Student: The target is the N-terminal domain of a bacterial AbiEi antitoxin, with this sequence: MNFTASSILPENLGLISYEEKNYSVNISAPERAFLECLHLAPEKLDLVECYQVMEALTTLRPKLLQSLLEQCGSIKVTRLFLYMADKAGHDWYKHLDQSKFDIGKGSRTITQGGVYVPEFQIIVPVELVTL

The starting design is this 90-residue minibinder: RNRRILLFLFIHLLYNILPPLIEELEEGGVSPDVIVEILVNVVKAFAESAGGYPDEDKAEKLVKKAYELIKGGVDEDEFFKKIRKFAKSQ

The predicted pose of the binder on its target:
Amino acid sequence: MNFTASSILPENLGLISYEEKNYSVNISAPERAFLECLHLAPEKLDLVECYQVMEALTTLRPKLLQSLLEQCGSIKVTRLFLYMADKAGHDWYKHLDQSKFDIGKGSRTITQGGVYVPEFQIIVPVELVTL
Amino acid sequence: RNRRILLFLFIHLLYNILPPLIEELEEGGVSPDVIVEILVNVVKAFAESAGGYPDEDKAEKLVKKAYELIKGGVDEDEFFKKIRKFAKSQ
């Protein structure tokens, strides 16, 4: 199952080493993990659920987020992240320098038959917009 | 709340981290019980890093169910349907 999001993010950024006596694995820090989940949405993960998780992520590190988003290869993920972070209104969001992110041009249809959000130029489910 | 965060993090781990880790451990001859223990510890470490405090009993139940479904050979869509249903019943 090769649904990893490593193709949109730099290989070595936002990882945590988990170590046991006989094993060591690198896992995504919450900042990286959330972006990787947005990469799987909407096909594999529901956007409303992603947003509800975003609401709970009160302690994300803005410097790490800045580095990840500056190097993110997905316009979809970047726009979805910014939309959800702005909607949730977390303190860390206010520290992001959005002028450094590649948000592309034109509108992006995330969900067929959704509602247009002009500020982020995305089309997303009405259920997400009305939250 | 914490339940949604745990499920979400578990799904992320299942897509990105757990399948190659499971394959590597199985090739190394690690028993299923030990594999489950390792997976539970990875899920707990991830949840703690996100500022969550997972219910250890629910995390173990979710990991065991996921491992059972993977070994049972269900396809990806059926897997996520069943794991979400199982998580809600907990």

How does it sit?

Tutor: All structures and binding outcomes here are computed predictions, with nothing measured in an assay. The binder's first helix lies against target residues including Ala33, Glu36, Cys37, Leu40 and Val53. Its second covers target Tyr18, Tyr23, Ile27 and Pro30, and its fourth forms salt bridges with target Lys44 and Glu49. This design is our initial running best.

Student: Binder Ile5, in the first helix, touches target Ala56. Assume I5M is introduced. Is binding predicted to drop?

Tutor: No, it's predicted to stay level, so Ile5 remains. Methionine reaches target Val53 as well as Ala56, and binder Arg4 meets target Gln52, but the extra contact brings no clear benefit.

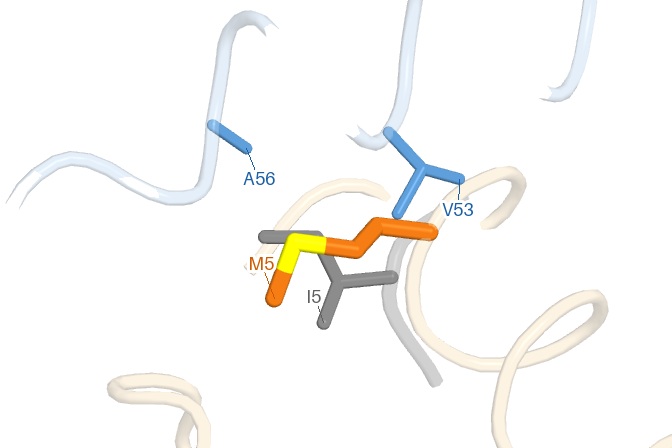
I5M is shown near target Val53 and Ala56, with the old side chain gray, the new one orange and target residues blue. Each close-up shows one of several predicted models, with close polar atoms joined by dashes; a bond that most other predictions lack is treated as absent in the text.

Student: Next come V30L, I38T, F46H and R84Y. Loop residue Val30 has no steady contact, while Ile38, Phe46 and Arg84 meet target Tyr23, Ala33 and Glu49, respectively. Does this mutant bind less well than the running best?

Tutor: Yes, less well in the prediction, and it is set aside. It has no reliable placement on the target. Making two hydrophobic contacts more polar and removing a salt bridge could each hurt, but the effects can't be separated.

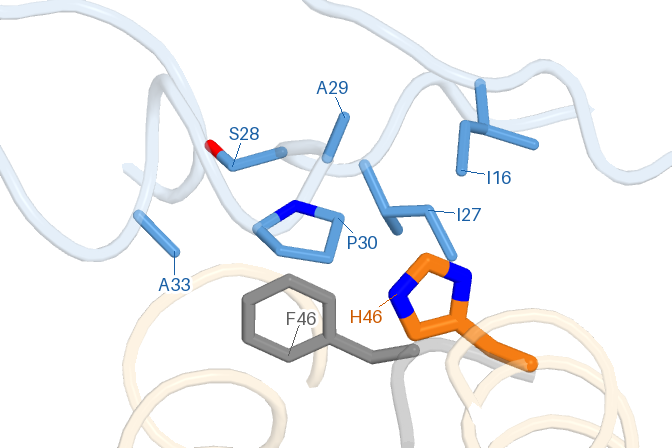
F46H is shown with target Ile27, Pro30, Ala33 and nearby residues.

Student: Take Y15M, N41I, E76Q and D77P. Tyr15 touches target Phe3 and Leu40, Asn41 touches target Tyr18, and both acidic residues pair with target Lys44. Where does this mutant land relative to the running best?

Tutor: Below it in predicted binding, with an uncertain pose, so none is kept. Losing both charges opposite the lysine may matter, as may putting proline in the fourth helix.

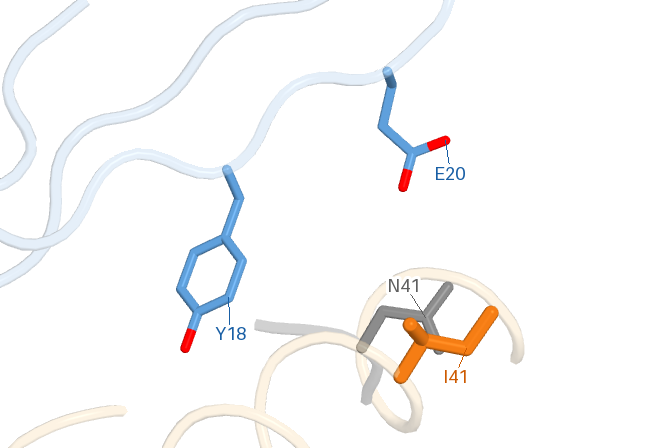
N41I is shown beside target Tyr18 and Glu20.

Student: What about I11F, S49K, A50E and D77Y? Ile11 has no steady partner, Ser49 and Ala50 rest against target Pro30, and Asp77 pairs with target Lys44. Is binding preserved, improved or reduced?

Tutor: Predicted to be reduced, and the mutant is dropped. No dependable pose emerges. Long charged side chains may suit the nonpolar proline ring poorly, though the other mutations could be responsible.

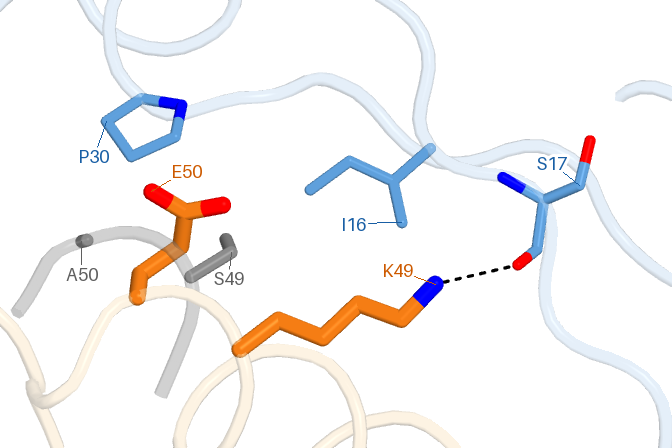
S49K and A50E are shown with target Ile16, Ser17 and Pro30.

Student: Binder Arg84, in the fourth helix, pairs with target Glu49. How does R84E alone affect recognition?

Tutor: Recognition is predicted to suffer, so arginine stays. The binder's placement becomes uncertain. Reversing the charge probably turns attraction to target Glu49 into repulsion, and here no other mutation can be blamed.

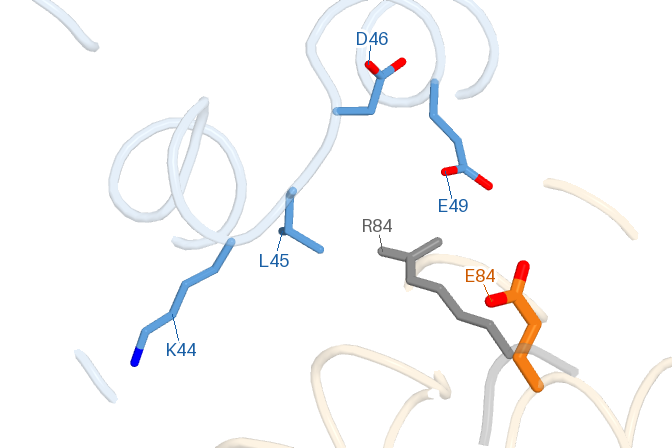
R84E is shown with target Lys44, Leu45, Asp46 and Glu49.

Student: In the same helix, Glu76 pairs with target Lys44. Would E76V hurt the binder's grip?

Tutor: No, binding is expected to hold steady, and the running best is unchanged. Valine finds no steady partner. At target Tyr18, binder Asn41 gains a hydrogen bond while Ala45 loses contact. The salt bridge seems dispensable, perhaps because binder Asp77 also pairs with that lysine.

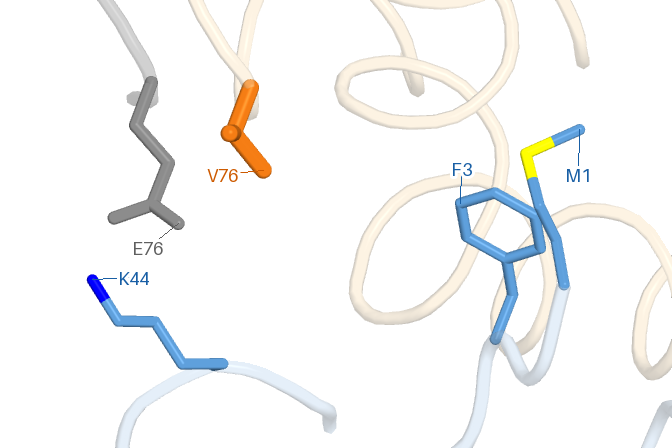
E76V is shown with target Met1, Phe3 and Lys44.

Student: Assume N16L, I17V, L25M and E76D are introduced. Asn16 grazes target Phe3 and Ala5, Ile17 touches target Ile27, Leu25 grazes target Tyr23, and Glu76 has its bridge to target Lys44. Is binding predicted to drop?

Tutor: No, it's predicted to stay level, and they aren't adopted. Leu16 meets target Glu36 and Leu40, Val17 meets target Phe3, and Met25 settles against target Tyr23, while the shorter Asp76 only brushes the lysine. Gains and losses may cancel, or each may be small.

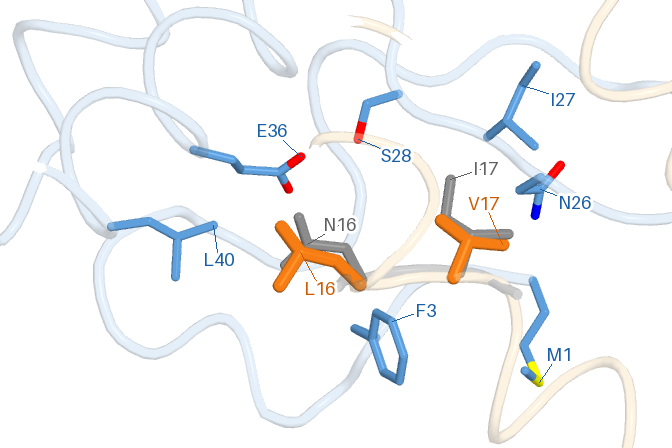
N16L and I17V are shown with target Phe3, Ile27, Glu36, Leu40 and nearby residues.

Student: Now F8Y, L21M, F46Y and R84M. Phe8 touches target Cys37, Cys50 and Val53, Leu21 touches target Val25, Phe46 touches target Ala33, and Arg84 pairs with target Glu49. Does this mutant bind less well?

Tutor: Yes, it's predicted to, and it goes no further. Its pose is too uncertain to give contacts. The new hydroxyls may fit hydrophobic sites poorly, and position 84 again loses its positive charge, but no single cause is established.

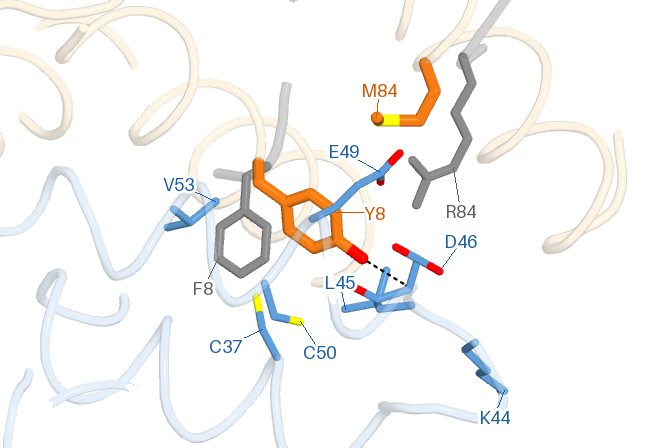
F8Y and R84M are shown with target Cys37, Glu49, Cys50, Val53 and nearby residues.

Student: Binder His12, in the first helix, touches target Ala33, Glu36 and Cys37, and hydrogen-bonds to the glutamate. Where does H12L land?

Tutor: On par in predicted binding, so the running best stands. Leucine makes no steady contact, and binder Ala45 leaves target Tyr18. This suggests that the histidine's hydrogen bond adds little overall.

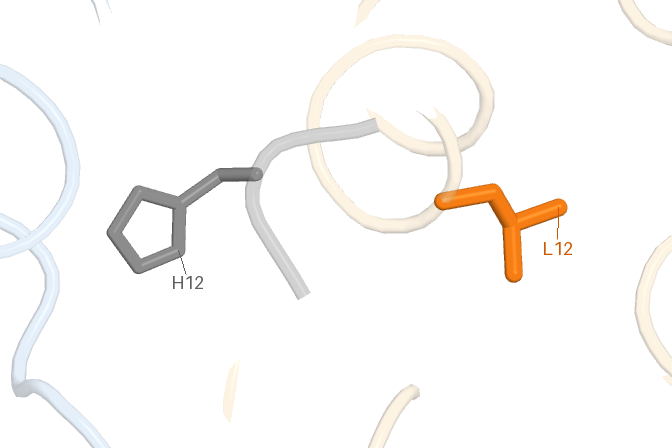
H12L is shown with the old binder laid onto the new pose and no target residue close enough to draw.

Student: Consider L6M, F8P, H12T and E23D. Leu6 and Glu23 have no steady partners. Phe8 lies against target Cys37, Cys50 and Val53, and His12 against target Ala33, Glu36 and Cys37. Is binding preserved, improved or reduced?

Tutor: Greatly improved in the prediction, making this the running best. Met6 reaches target Ala56 and Leu57, Pro8 meets target Leu45, Glu49 and Val53, and Thr12 meets target Glu36, Cys37 and Leu40. Asp23 has no steady contact. Binder Leu9 now touches target Ala33 and Phe34, and Leu13 touches target Ile27, although Leu21 leaves target Val25.

Smaller side chains at 8 and 12 may let the first helix settle so that its leucines engage. Proline can also be tolerated near a helix's start. Still, the credit belongs to the group.

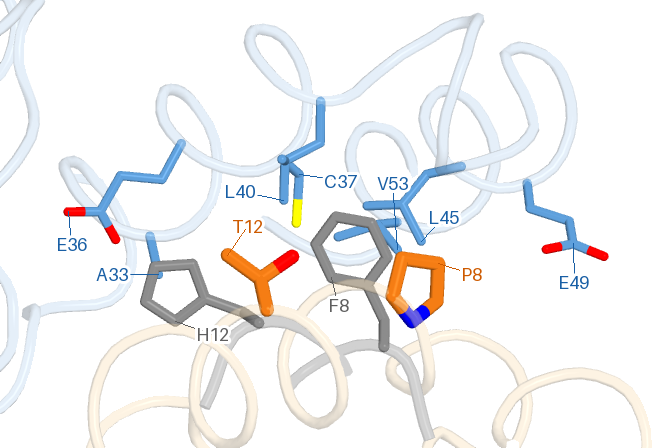
H12T and F8P are shown with target Ala33, Glu36, Cys37, Leu40, Leu45, Glu49 and Val53.

Student: In that design, binder Ile17 touches target Phe3 and Ile27. What does I17S do to recognition?

Tutor: Recognition is predicted to improve, and Ser17 is carried forward. It only skims target Ile27 and Ser28, but binder Tyr15, Leu21 and Val42 gain contact with target Leu40, Val25 and Ile27, respectively. Binder Pro20 leaves target Phe3, and Lys88 loses a salt bridge to target Glu49. Perhaps the smaller side chain makes room for its neighbours.

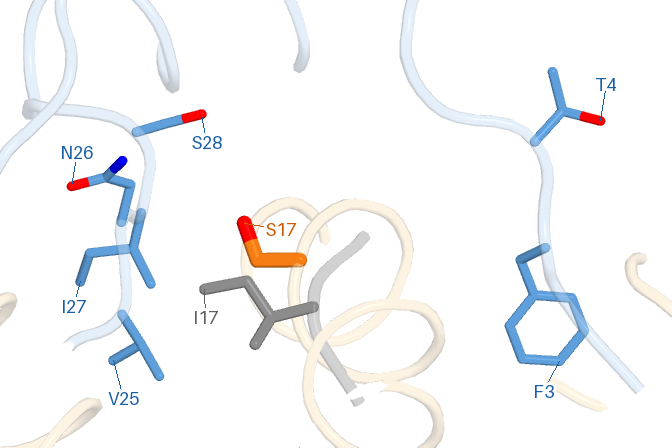
I17S is shown with target Phe3, Val25, Ile27, Ser28 and nearby residues.

Student: Next are Y15E, V42L, V74M and F80L. Tyr15 touches target Phe3 and Leu40, Val42 touches target Tyr18 and Ile27, Val74 grazes target Met1 and Phe3, and Phe80 covers target Leu40, Lys44 and Leu45. Would these hurt the grip?

Tutor: Yes, predicted binding weakens sharply, and they are discarded. Glu15 hardly reaches the tyrosine's partners, and Leu80 keeps only target Lys44. Leu42 adds target Val25, while Met74 just brushes target Met1. Losing both aromatic rings around target Leu40 is a plausible cause, though neither loss is isolated.

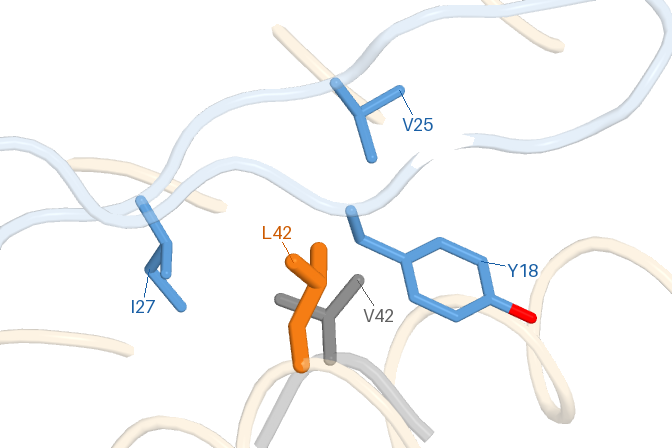
V42L is shown with target Tyr18, Val25 and Ile27.

Student: Binder Ala50, in the second helix, touches target Pro30. Assume A50V is introduced. Is binding predicted to drop?

Tutor: No, it's predicted to rise, so Val50 joins the running best. It keeps the same partner, probably covering the proline ring more fully. Binder Met6 picks up target Ala56 again, while Ser49 leaves target Pro30 and Phe46 leaves target Ser28.

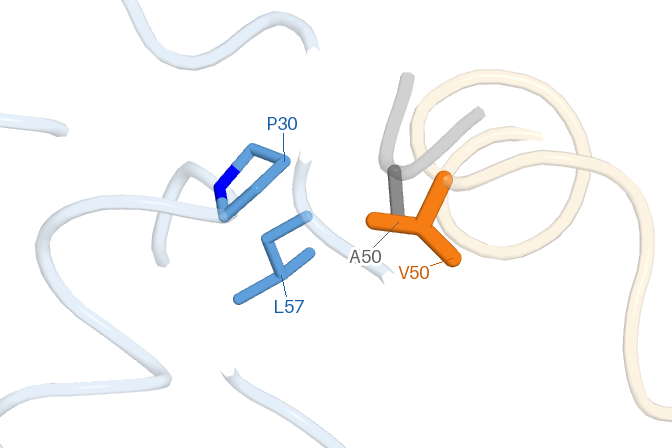
A50V is shown with target Pro30 and Leu57.

Student: Binder Ile5 now touches target Gln52. Does the I5T mutant bind less well?

Tutor: No, just as well by prediction, and Ile5 stays. Threonine keeps that contact. Together with the methionine result, this suggests a tolerant position.

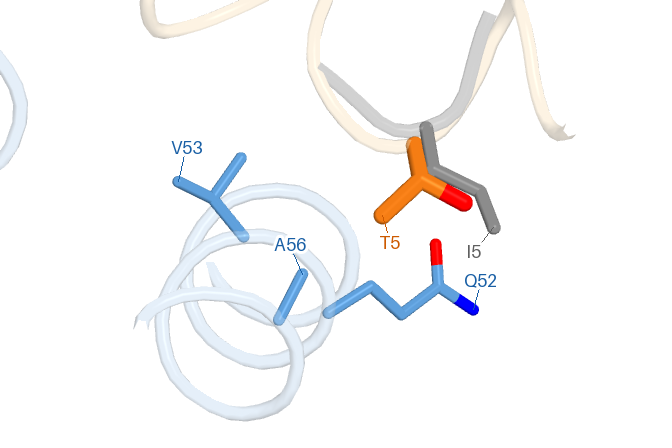
I5T is shown with target Gln52, Val53 and Ala56.

Student: Binder Val50 rests on target Pro30. Where does V50I land?

Tutor: On par in predicted binding, so valine is retained. Isoleucine touches the same proline. A branched hydrophobic side chain seems to suit it, with no benefit from the extra carbon.

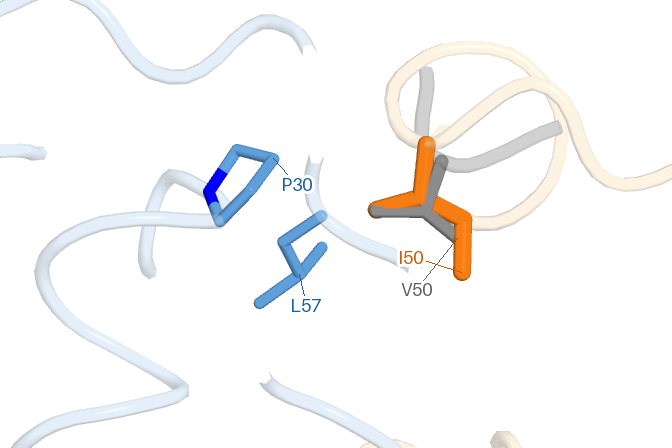
V50I is shown with target Pro30 and Leu57.

Student: Binder Arg3, in the opening loop, has no steady partner. Is binding preserved, improved or reduced following R3L?

Tutor: Predicted to be preserved, and the mutation isn't kept. Leucine finds no partner either, probably because the position lies off the interface. Binder Ile38 loses target Tyr23 without evident cost.

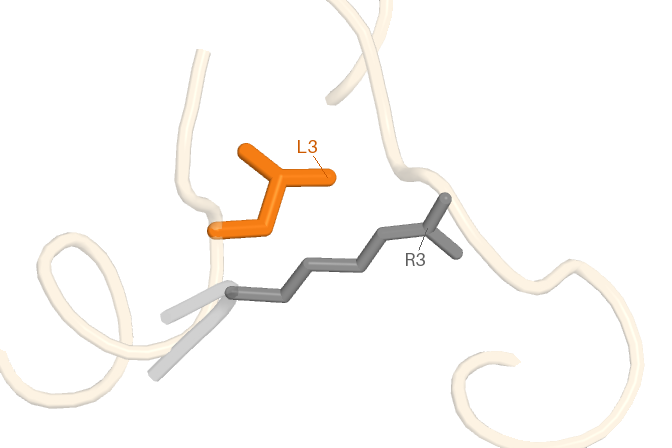
R3L is shown with no target residue close enough to draw.

Student: Binder Phe46, in the second helix, touches target Pro30 and Ala33. How does F46P affect recognition?

Tutor: Recognition is predicted to suffer badly, so phenylalanine stays. Proline meets target Tyr18 and Ile27 instead. Binder Met6, Tyr15 and Val30 lose target Leu57, Leu40 and Tyr23, respectively, and new contacts, including a hydrogen bond from binder Asn16 to target Glu36, don't compensate. Proline removes the aromatic ring and a backbone hydrogen-bond donor, so it probably both leaves a gap and distorts the helix.

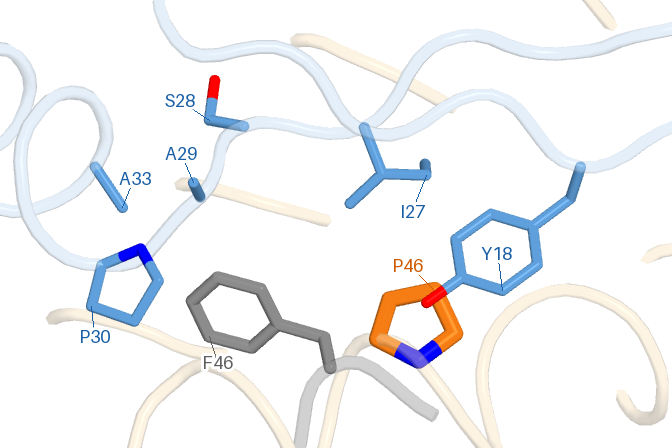
F46P is shown with target Tyr18, Ile27, Pro30, Ala33 and nearby residues.

Student: Which design is best overall?

Tutor: The one carrying L6M, F8P, H12T, I17S, E23D and A50V. It has a confidently modelled interface and far better predicted binding than the start. Its sequence is: RNRRIMLPLFITLLYNSLPPLIDELEEGGVSPDVIVEILVNVVKAFAESVGGYPDEDKAEKLVKKAYELIKGGVDEDEFFKKIRKFAKSQ

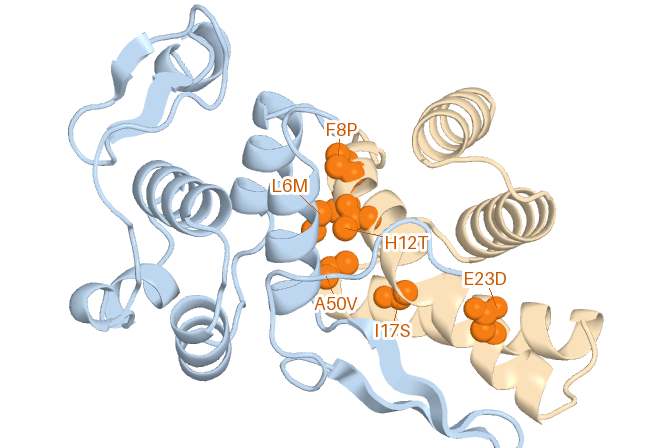
The whole final complex is shown with the target pale blue, the binder pale orange and side chains differing from the start as orange spheres.

Student: So what does this target want from a binder?

Tutor: The predictions favor broad hydrophobic contact with room to settle. In the binder's first helix, Met6, Leu9 and Leu13 cover target Leu57, Val53, Phe34 and Ile27 alongside compact Pro8 and Thr12, an arrangement supported only as a group. Small Ser17 is favored over isoleucine beside target Ile27.

Against target Pro30, they favor valine or isoleucine at binder position 50 and phenylalanine at 46. Aromatic Tyr15 and Phe80 look worth keeping around target Leu40. So does Arg84, which starts out paired with target Glu49 and ends up hydrogen-bonded to the backbone of target Lys44. Binder positions 3, 5 and 76 appear tolerant.

They argue against glutamate at binder position 84, proline at 46 and, more tentatively, charged side chains facing target Pro30 or Leu40.